Client: The target is a DUF1840 domain-containing protein from Pseudomonadota, possibly a single domain of it: MMIVFRSEVGPDIMMFDEVAQHMMELMAKEKAGRGVVTVEQLPEAIARLKAAVAADRALHSESQSGDDGENQAPRVGTAQRALPLIELLEISLARQKPVLWGV

The starting design is a 75-residue minibinder: MDFEELARIETFEELDAFAEKESKILGEEIKEILRKRGGPKSSAKDKKDAYDLIEWLLEMLANAYMRTYFKLKNR

A model of the two together, with the target as the first chain:
Amino acid sequence: MMIVFRSEVGPDIMMFDEVAQHMMELMAKEKAGRGVVTVEQLPEAIARLKAAVAADRALHSESQSGDDGENQAPRVGTAQRALPLIELLEISLARQKPVLWGV
Amino acid sequence: MDFEELARIETFEELDAFAEKESKILGEEIKEILRKRGGPKSSAKDKKDAYDLIEWLLEMLANAYMRTYFKLKNR
Repeated sequence: MMIVFRSEVGPDIMMFDEVAQHMMELMAKEKAGRGVVTVEQLPEAIARLKAAVAADRALHSESQSGDDGENQAPRVGTAQRALPLIELLEISLARQKPVLWGV
Repeated sequence: MDFEELARIETFEELDAFAEKESKILGEEIKEILRKRGGPKSSAKDKKDAYDLIEWLLEMLANAYMRTYFKLKNR
């Protein structure tokens, strides 16, 4: 299942449902198939997502351990998955348009 | 993904051809990820990491397509 975040002023951003619901929770939004980040809410939503990205990077440094060089399986965390949405929110804030999903 | 080719796309026909080509490459990558980390011998953690990687790769291709589509539509 996919969620599509939309804005009039930027490209659609697609995420799988579980990850998208995590983003909604981070933005202090109800985890639901439909929703909106209003123009007034965009600054806080952006700040919350950026804080979560920073916390994720501090907690999960990928280059921290040199002990197991052969177990180099790539991992994808909150920081990576959130970046496209943060960009859409920032474009939307700059152009004063809301971001919606489920419609 | 070939980001240099993506940046040079100027038509919807070029975008569709790019997406078709990259989808085939991605399909092979996914099969390899599942072969190495998705089987019954892999731990629950390894399987979760593999599924997250596959989801991200799919999201990345879809979002690259949508970004380029938006750019072309608004020229």

Where do they meet?

Consultant: The binder's third helix lies across the target's V9 to F16 stretch, which runs from a loop into a strand. It also meets the loop around P74 and the helix carrying Q80, R81 and E87. Every structure and effect here is a prediction, with no binding measurements behind it. Each mutant is compared with the reference, meaning the best design so far.

Client: What happens with D49->N and W56->Y in the binder's third helix? D49 rests against the target's R75, and W56 against its V76, Q80 and R81.

Consultant: Computed binding goes up, and this mutant becomes the reference. Y56 keeps the same partners with a smaller ring, while N49 meets the target's A73. Binder R37, L53 and A62 gain contacts with Q72, V76 and M14, respectively. The binder may settle more closely, though neither substitution can be credited alone.

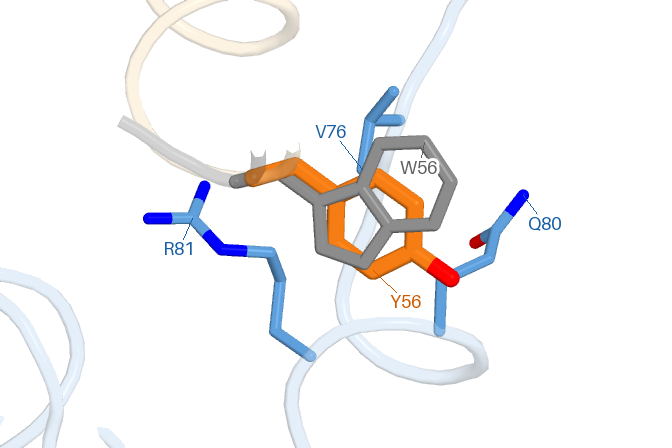
W56->Y near target V76, Q80 and R81, with the old side chain gray, the new one orange and target residues blue. These views use one predicted model apiece and draw its polar contacts as dashes; the text counts only contacts that most of the models share.

Client: And M60->G, in the same helix? M60 has no consistent contact with the target.

Consultant: It is strongly disfavored by the calculation, with no reliable placement of the binder. Lost target contacts cannot explain that. Glycine may loosen the helix or remove support within the binder's fold.

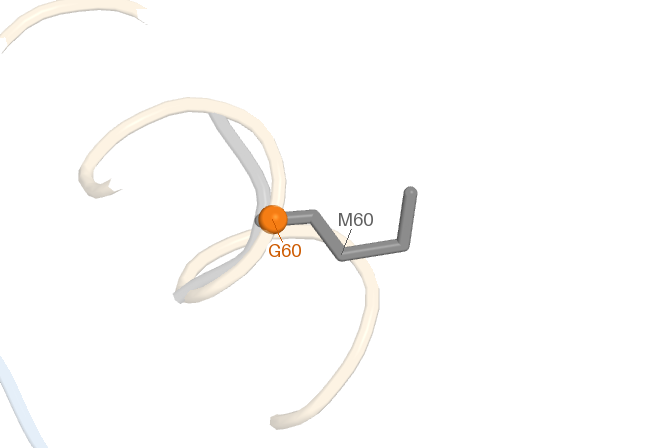
M60->G overlaid on the reference pose, with no target residue close enough to draw.

Client: How about R37->N with R67->Y? R37, in the second helix, touches target Q72 and A73. R67, in the third, touches P11 and forms a salt bridge with E87.

Consultant: Computed binding falls sharply. N37 only grazes the N71 to A73 loop, and Y67 keeps P11 but loses the salt bridge. Either change could be responsible.

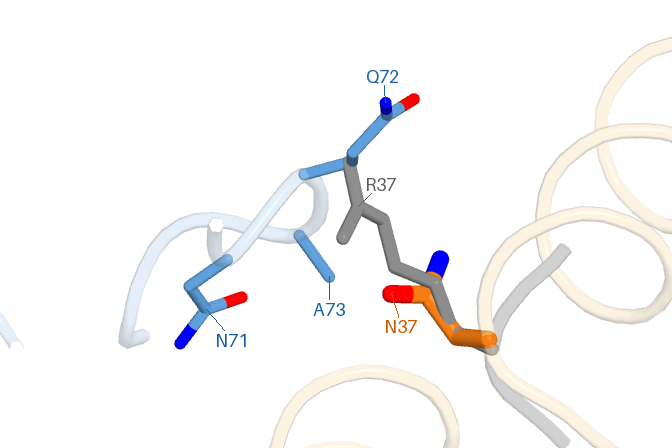
R37->N beside target N71, Q72 and A73.

Client: What about L53->H with E55->D? L53 sits against target V76, while E55 lies on F16 and pairs with R81.

Consultant: The calculation strongly disfavors the pair. H53 touches P74 instead, and D55 keeps F16 without the salt bridge, although binder D52 gains a backbone hydrogen bond with R81. Aspartate may be too short, or histidine too polar for a place beside valine.

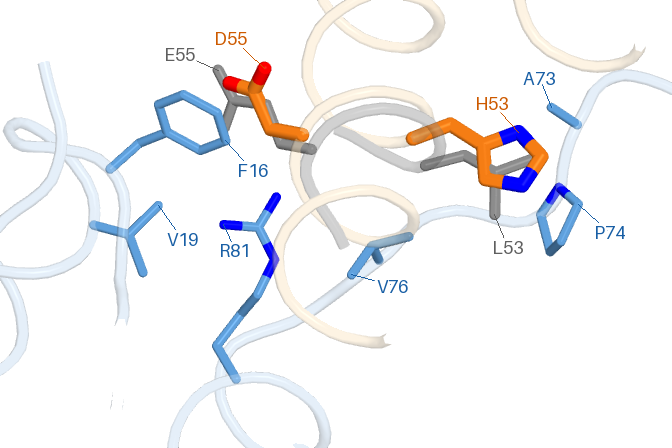
E55->D and L53->H with target F16, V19, A73, P74, V76 and R81.

Client: Suppose we combine R37->V and D52->N. R37 touches target Q72 and A73, and D52 only brushes V76 and R81.

Consultant: Computed binding is essentially unchanged, so the reference stays. V37 has no lasting target contact, and N52 remains peripheral. The arginine's loop contacts seem dispensable, which points tentatively to R67->Y as the trouble in the earlier pair.

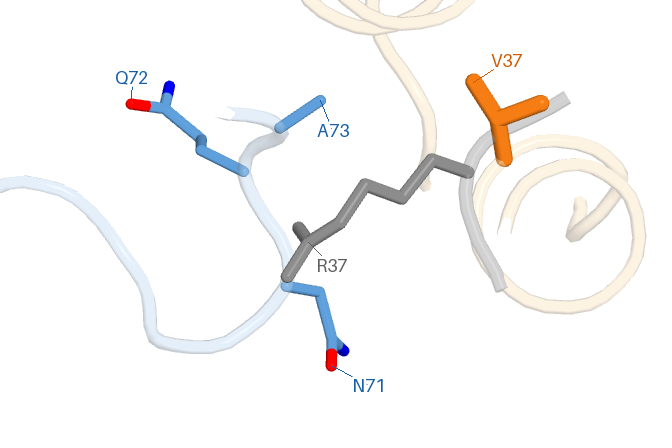
R37->V near target N71, Q72 and A73.

Client: What does N63->A do? N63 touches target I13 and hydrogen-bonds to the backbone of M14.

Consultant: Computed binding drops steeply, and the model cannot settle on a pose. Alanine suits a helix, but its side chain cannot hydrogen-bond. The asparagine probably fixes the helix against the target's strand.

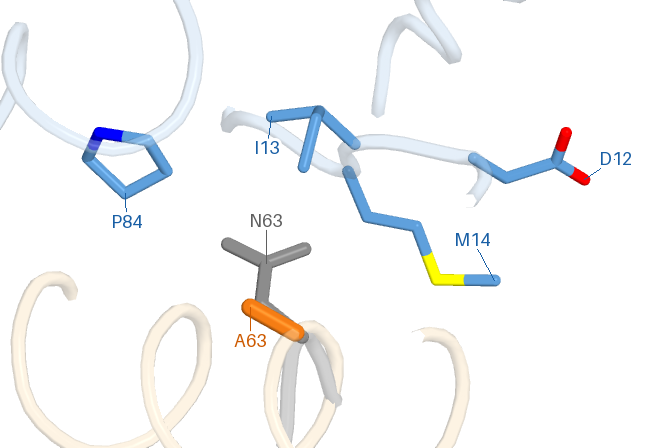
N63->A overlaid on the reference pose, with target D12, I13, M14 and P84.

Client: Near the end of that helix, F70 covers target V9, G10 and P11. How does F70->R fare?

Consultant: It is heavily disfavored by the calculation, which finds no dependable binding arrangement. A flexible, charged chain is probably a poor substitute for a flat ring on this largely nonpolar loop.

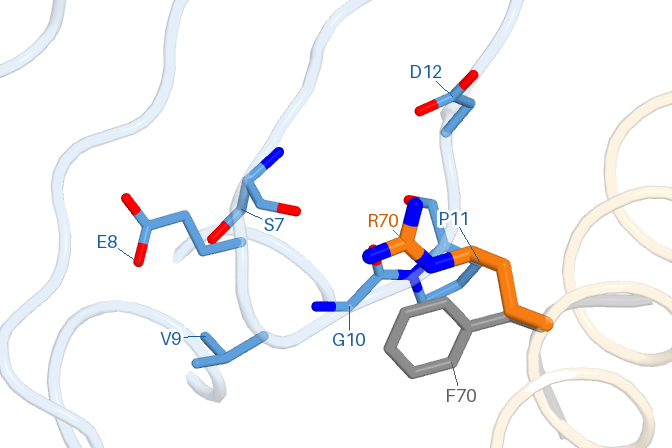
F70->R overlaid on the reference pose, with target S7 through D12.

Client: And F70->Y, against those same loop residues?

Consultant: Computed binding holds about level, and the reference keeps F70. Tyrosine preserves the contacts and adds a hydrogen bond to the backbone of V9. The ring seems to do the work, with the hydroxyl adding no clear benefit.

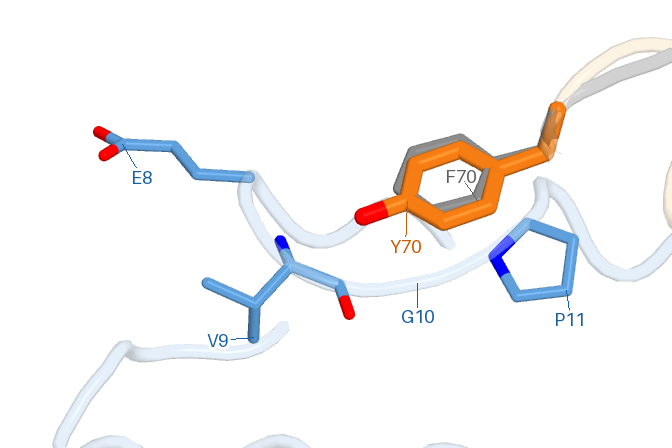
F70->Y with target E8, V9, G10 and P11.

Client: What about E59->D? E59 touches target M15 and F16, hydrogen-bonds to the F16 backbone and forms a salt bridge with R81.

Consultant: Computed binding goes down a long way, and the binder's position becomes uncertain. The charge is preserved, so reach is the likely issue. One methylene shorter, aspartate may be unable to serve both the backbone and R81.

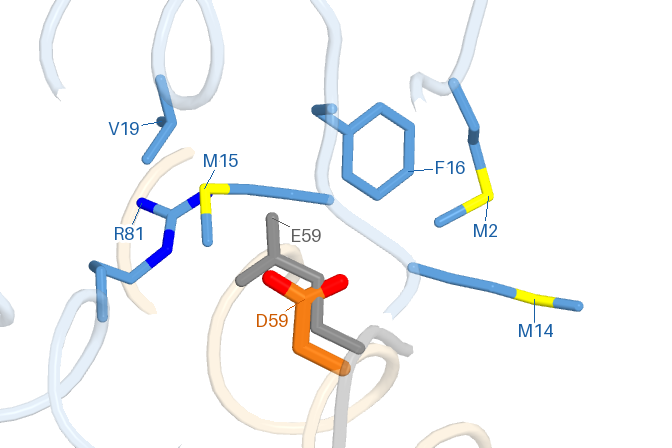
E59->D overlaid on the reference pose, with target M2, M14, M15, F16, V19 and R81.

Client: Back at the ring on target V9, G10 and P11, what does F70->N give?

Consultant: The calculation strongly disfavors it and yields no trustworthy pose. A small polar amide probably covers too little of the loop.

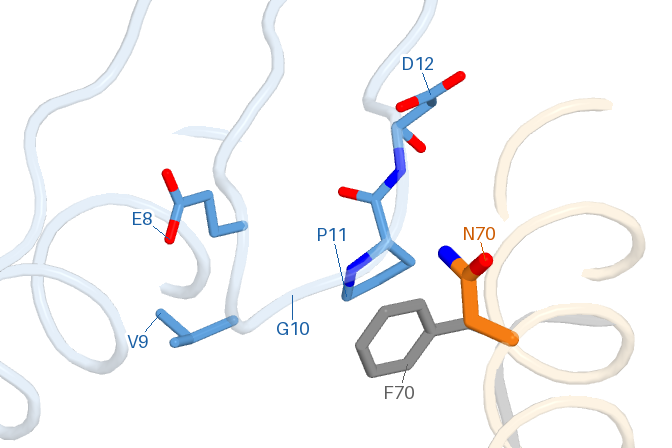
F70->N overlaid on the reference pose, with target E8 through D12.

Client: And F70->L, on that same patch?

Consultant: Computed binding again falls steeply, with no well-defined complex. Hydrophobicity alone appears insufficient. Branched leucine lacks the broad aromatic face that can lie against glycine and proline.

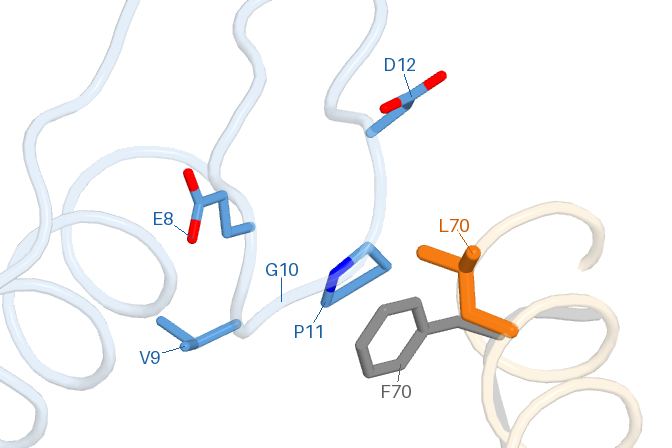
F70->L overlaid on the reference pose, with target E8 through D12.

Client: How does E55->I do, given that E55 touches target F16 and pairs with R81?

Consultant: It is strongly disfavored by the calculation, and no convincing pose emerges. Isoleucine might suit F16, but it offers R81 no polar partner, and its branching near the backbone is less comfortable in a helix.

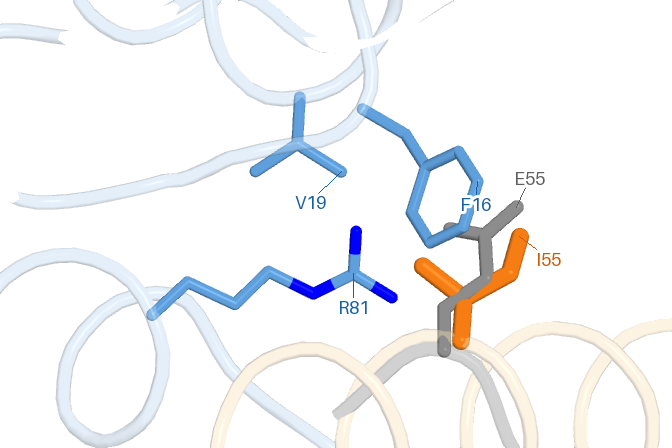
E55->I with target F16, V19 and R81.

Client: What about R75->Q at the binder's own C-terminus? That arginine makes no regular contact with the target.

Consultant: The calculation favors it, and the reference now carries Q75. The glutamine makes no regular contact either, so the contacts leave the gain unexplained.

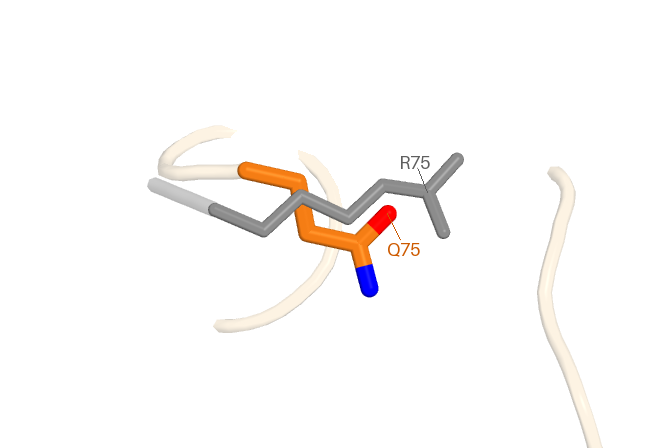
Binder R75->Q, with no target residue close enough to draw.

Client: Take D52->G with Y56->R. D52 skims target V76 and R81, while Y56 rests on V76, Q80 and R81.

Consultant: Computed binding goes down sharply, leaving no credible placement. Arginine removes the aromatic ring and brings positive charge near R81, while glycine may weaken the helix. Their effects cannot be separated here.

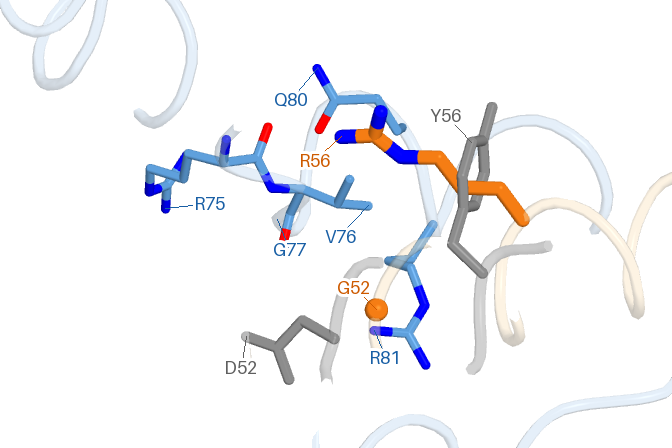
Y56->R and D52->G overlaid on the reference pose, with target R75, V76, G77, Q80 and R81.

Client: And E55->Q, at the glutamate that meets target F16 and R81?

Consultant: Computed binding goes down, though less than with isoleucine. Q55 keeps F16 and hydrogen-bonds to target E18 and R81, but the salt bridge is gone, as is the contact between binder M66 and target M14. Taken with the aspartate and isoleucine mutants, this suggests that both length and negative charge matter.

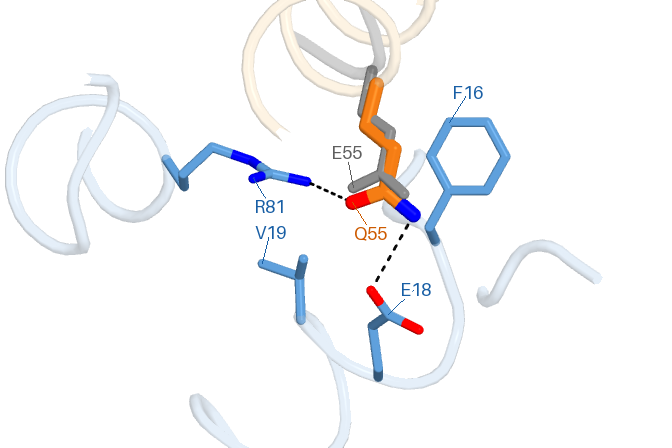
E55->Q with target F16, E18, V19 and R81.

Client: What does R37->W do? In the current reference, R37 touches target N71, Q72 and A73, and hydrogen-bonds to the backbone of N71 and Q72.

Consultant: It is favored by the calculation and joins the reference. W37 keeps the N71 backbone bond and lies along Q72, A73 and P74. Binder D46 now touches A73, while N49 bonds to the A73 backbone and meets P74. The broad indole may steady this loop against the binder in a way that arginine, valine and asparagine do not.

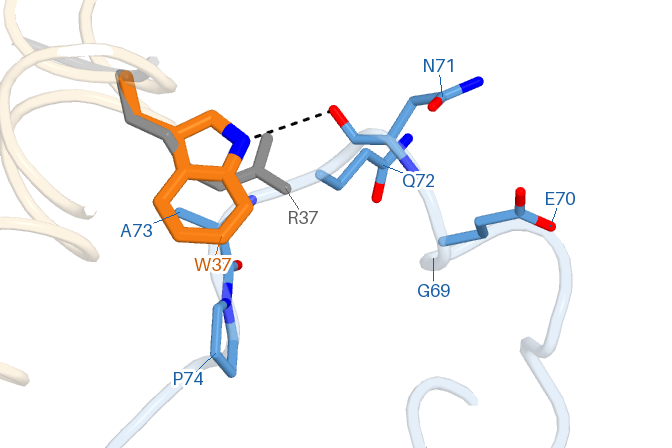
R37->W with target G69 through P74.

Client: How about R67->S? At this stage, R67's only steady target contact is P11.

Consultant: Computed binding drops markedly, although S67 still touches P11. The contacts do not fully explain this. Serine, like tyrosine earlier, removes a positive charge near target E87, but that salt bridge is not consistently present in this reference.

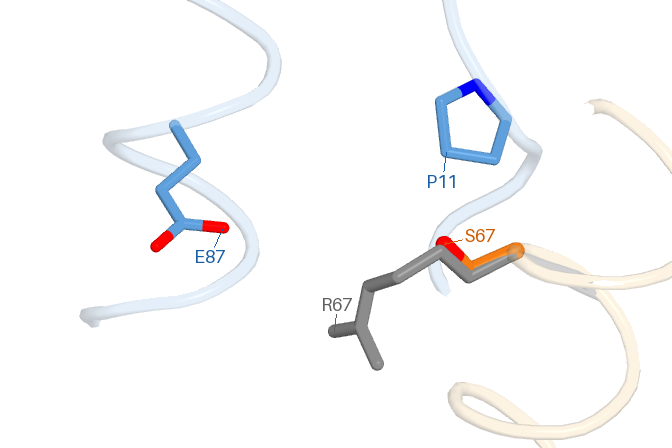
R67->S with target P11 and E87.

Client: And F70->A, where the ring spans target V9, G10 and P11?

Consultant: The calculation disfavors it by a wide margin. A70 retains only P11, consistent with the loop needing an aromatic ring to cover it.

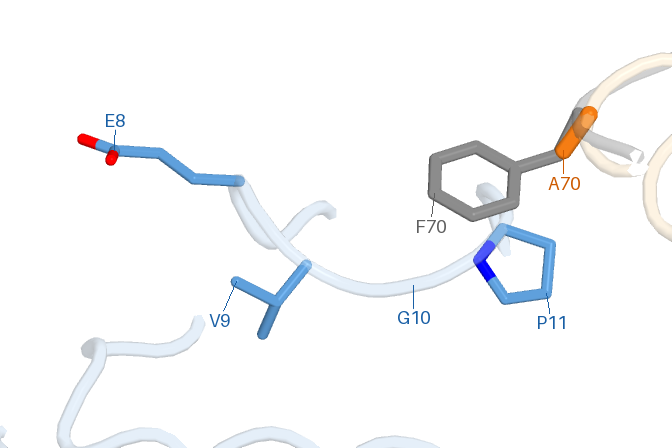
F70->A with target E8, V9, G10 and P11.

Client: Which design comes out best overall?

Consultant: The one carrying R37->W, D49->N, W56->Y and R75->Q: MDFEELARIETFEELDAFAEKESKILGEEIKEILRKWGGPKSSAKDKKNAYDLIEYLLEMLANAYMRTYFKLKNQ

Its computed binding is far above that of the starting design, and its interface is predicted with confidence.

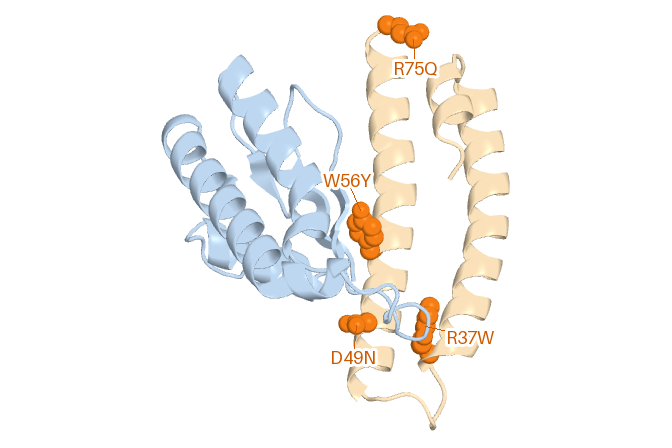
The final complex, with the target pale blue, the binder pale orange and side chains that differ from the start as orange spheres.

Client: So what does this target want from a binder?

Consultant: The predictions favor a helix with well-matched polar side chains along the target's strand: N63 for the M14 backbone, E59 for the F16 backbone and R81, and E55 for R81 as well. Binder L58, A62 and M66 supply nonpolar contacts around F16 and M14, though none is varied here.

At one end, the predictions favor phenylalanine or tyrosine at binder position 70 over the V9 to P11 loop, with R67 beside P11. At the other, they favor W37 along the N71 to P74 loop. N49, L53 and Y56 fill in nearby, from target A73 to Q80, with evidence only from paired substitutions. Binder Q75 is preferred for reasons the contacts do not reveal.

The changes to avoid, by these calculations, are shortening or neutralizing the glutamates facing R81, removing the hydrogen-bonding side chain at 63, trading away R67 or the aromatic ring at 70, and putting glycine at 60, even though that position makes no steady contact with the target.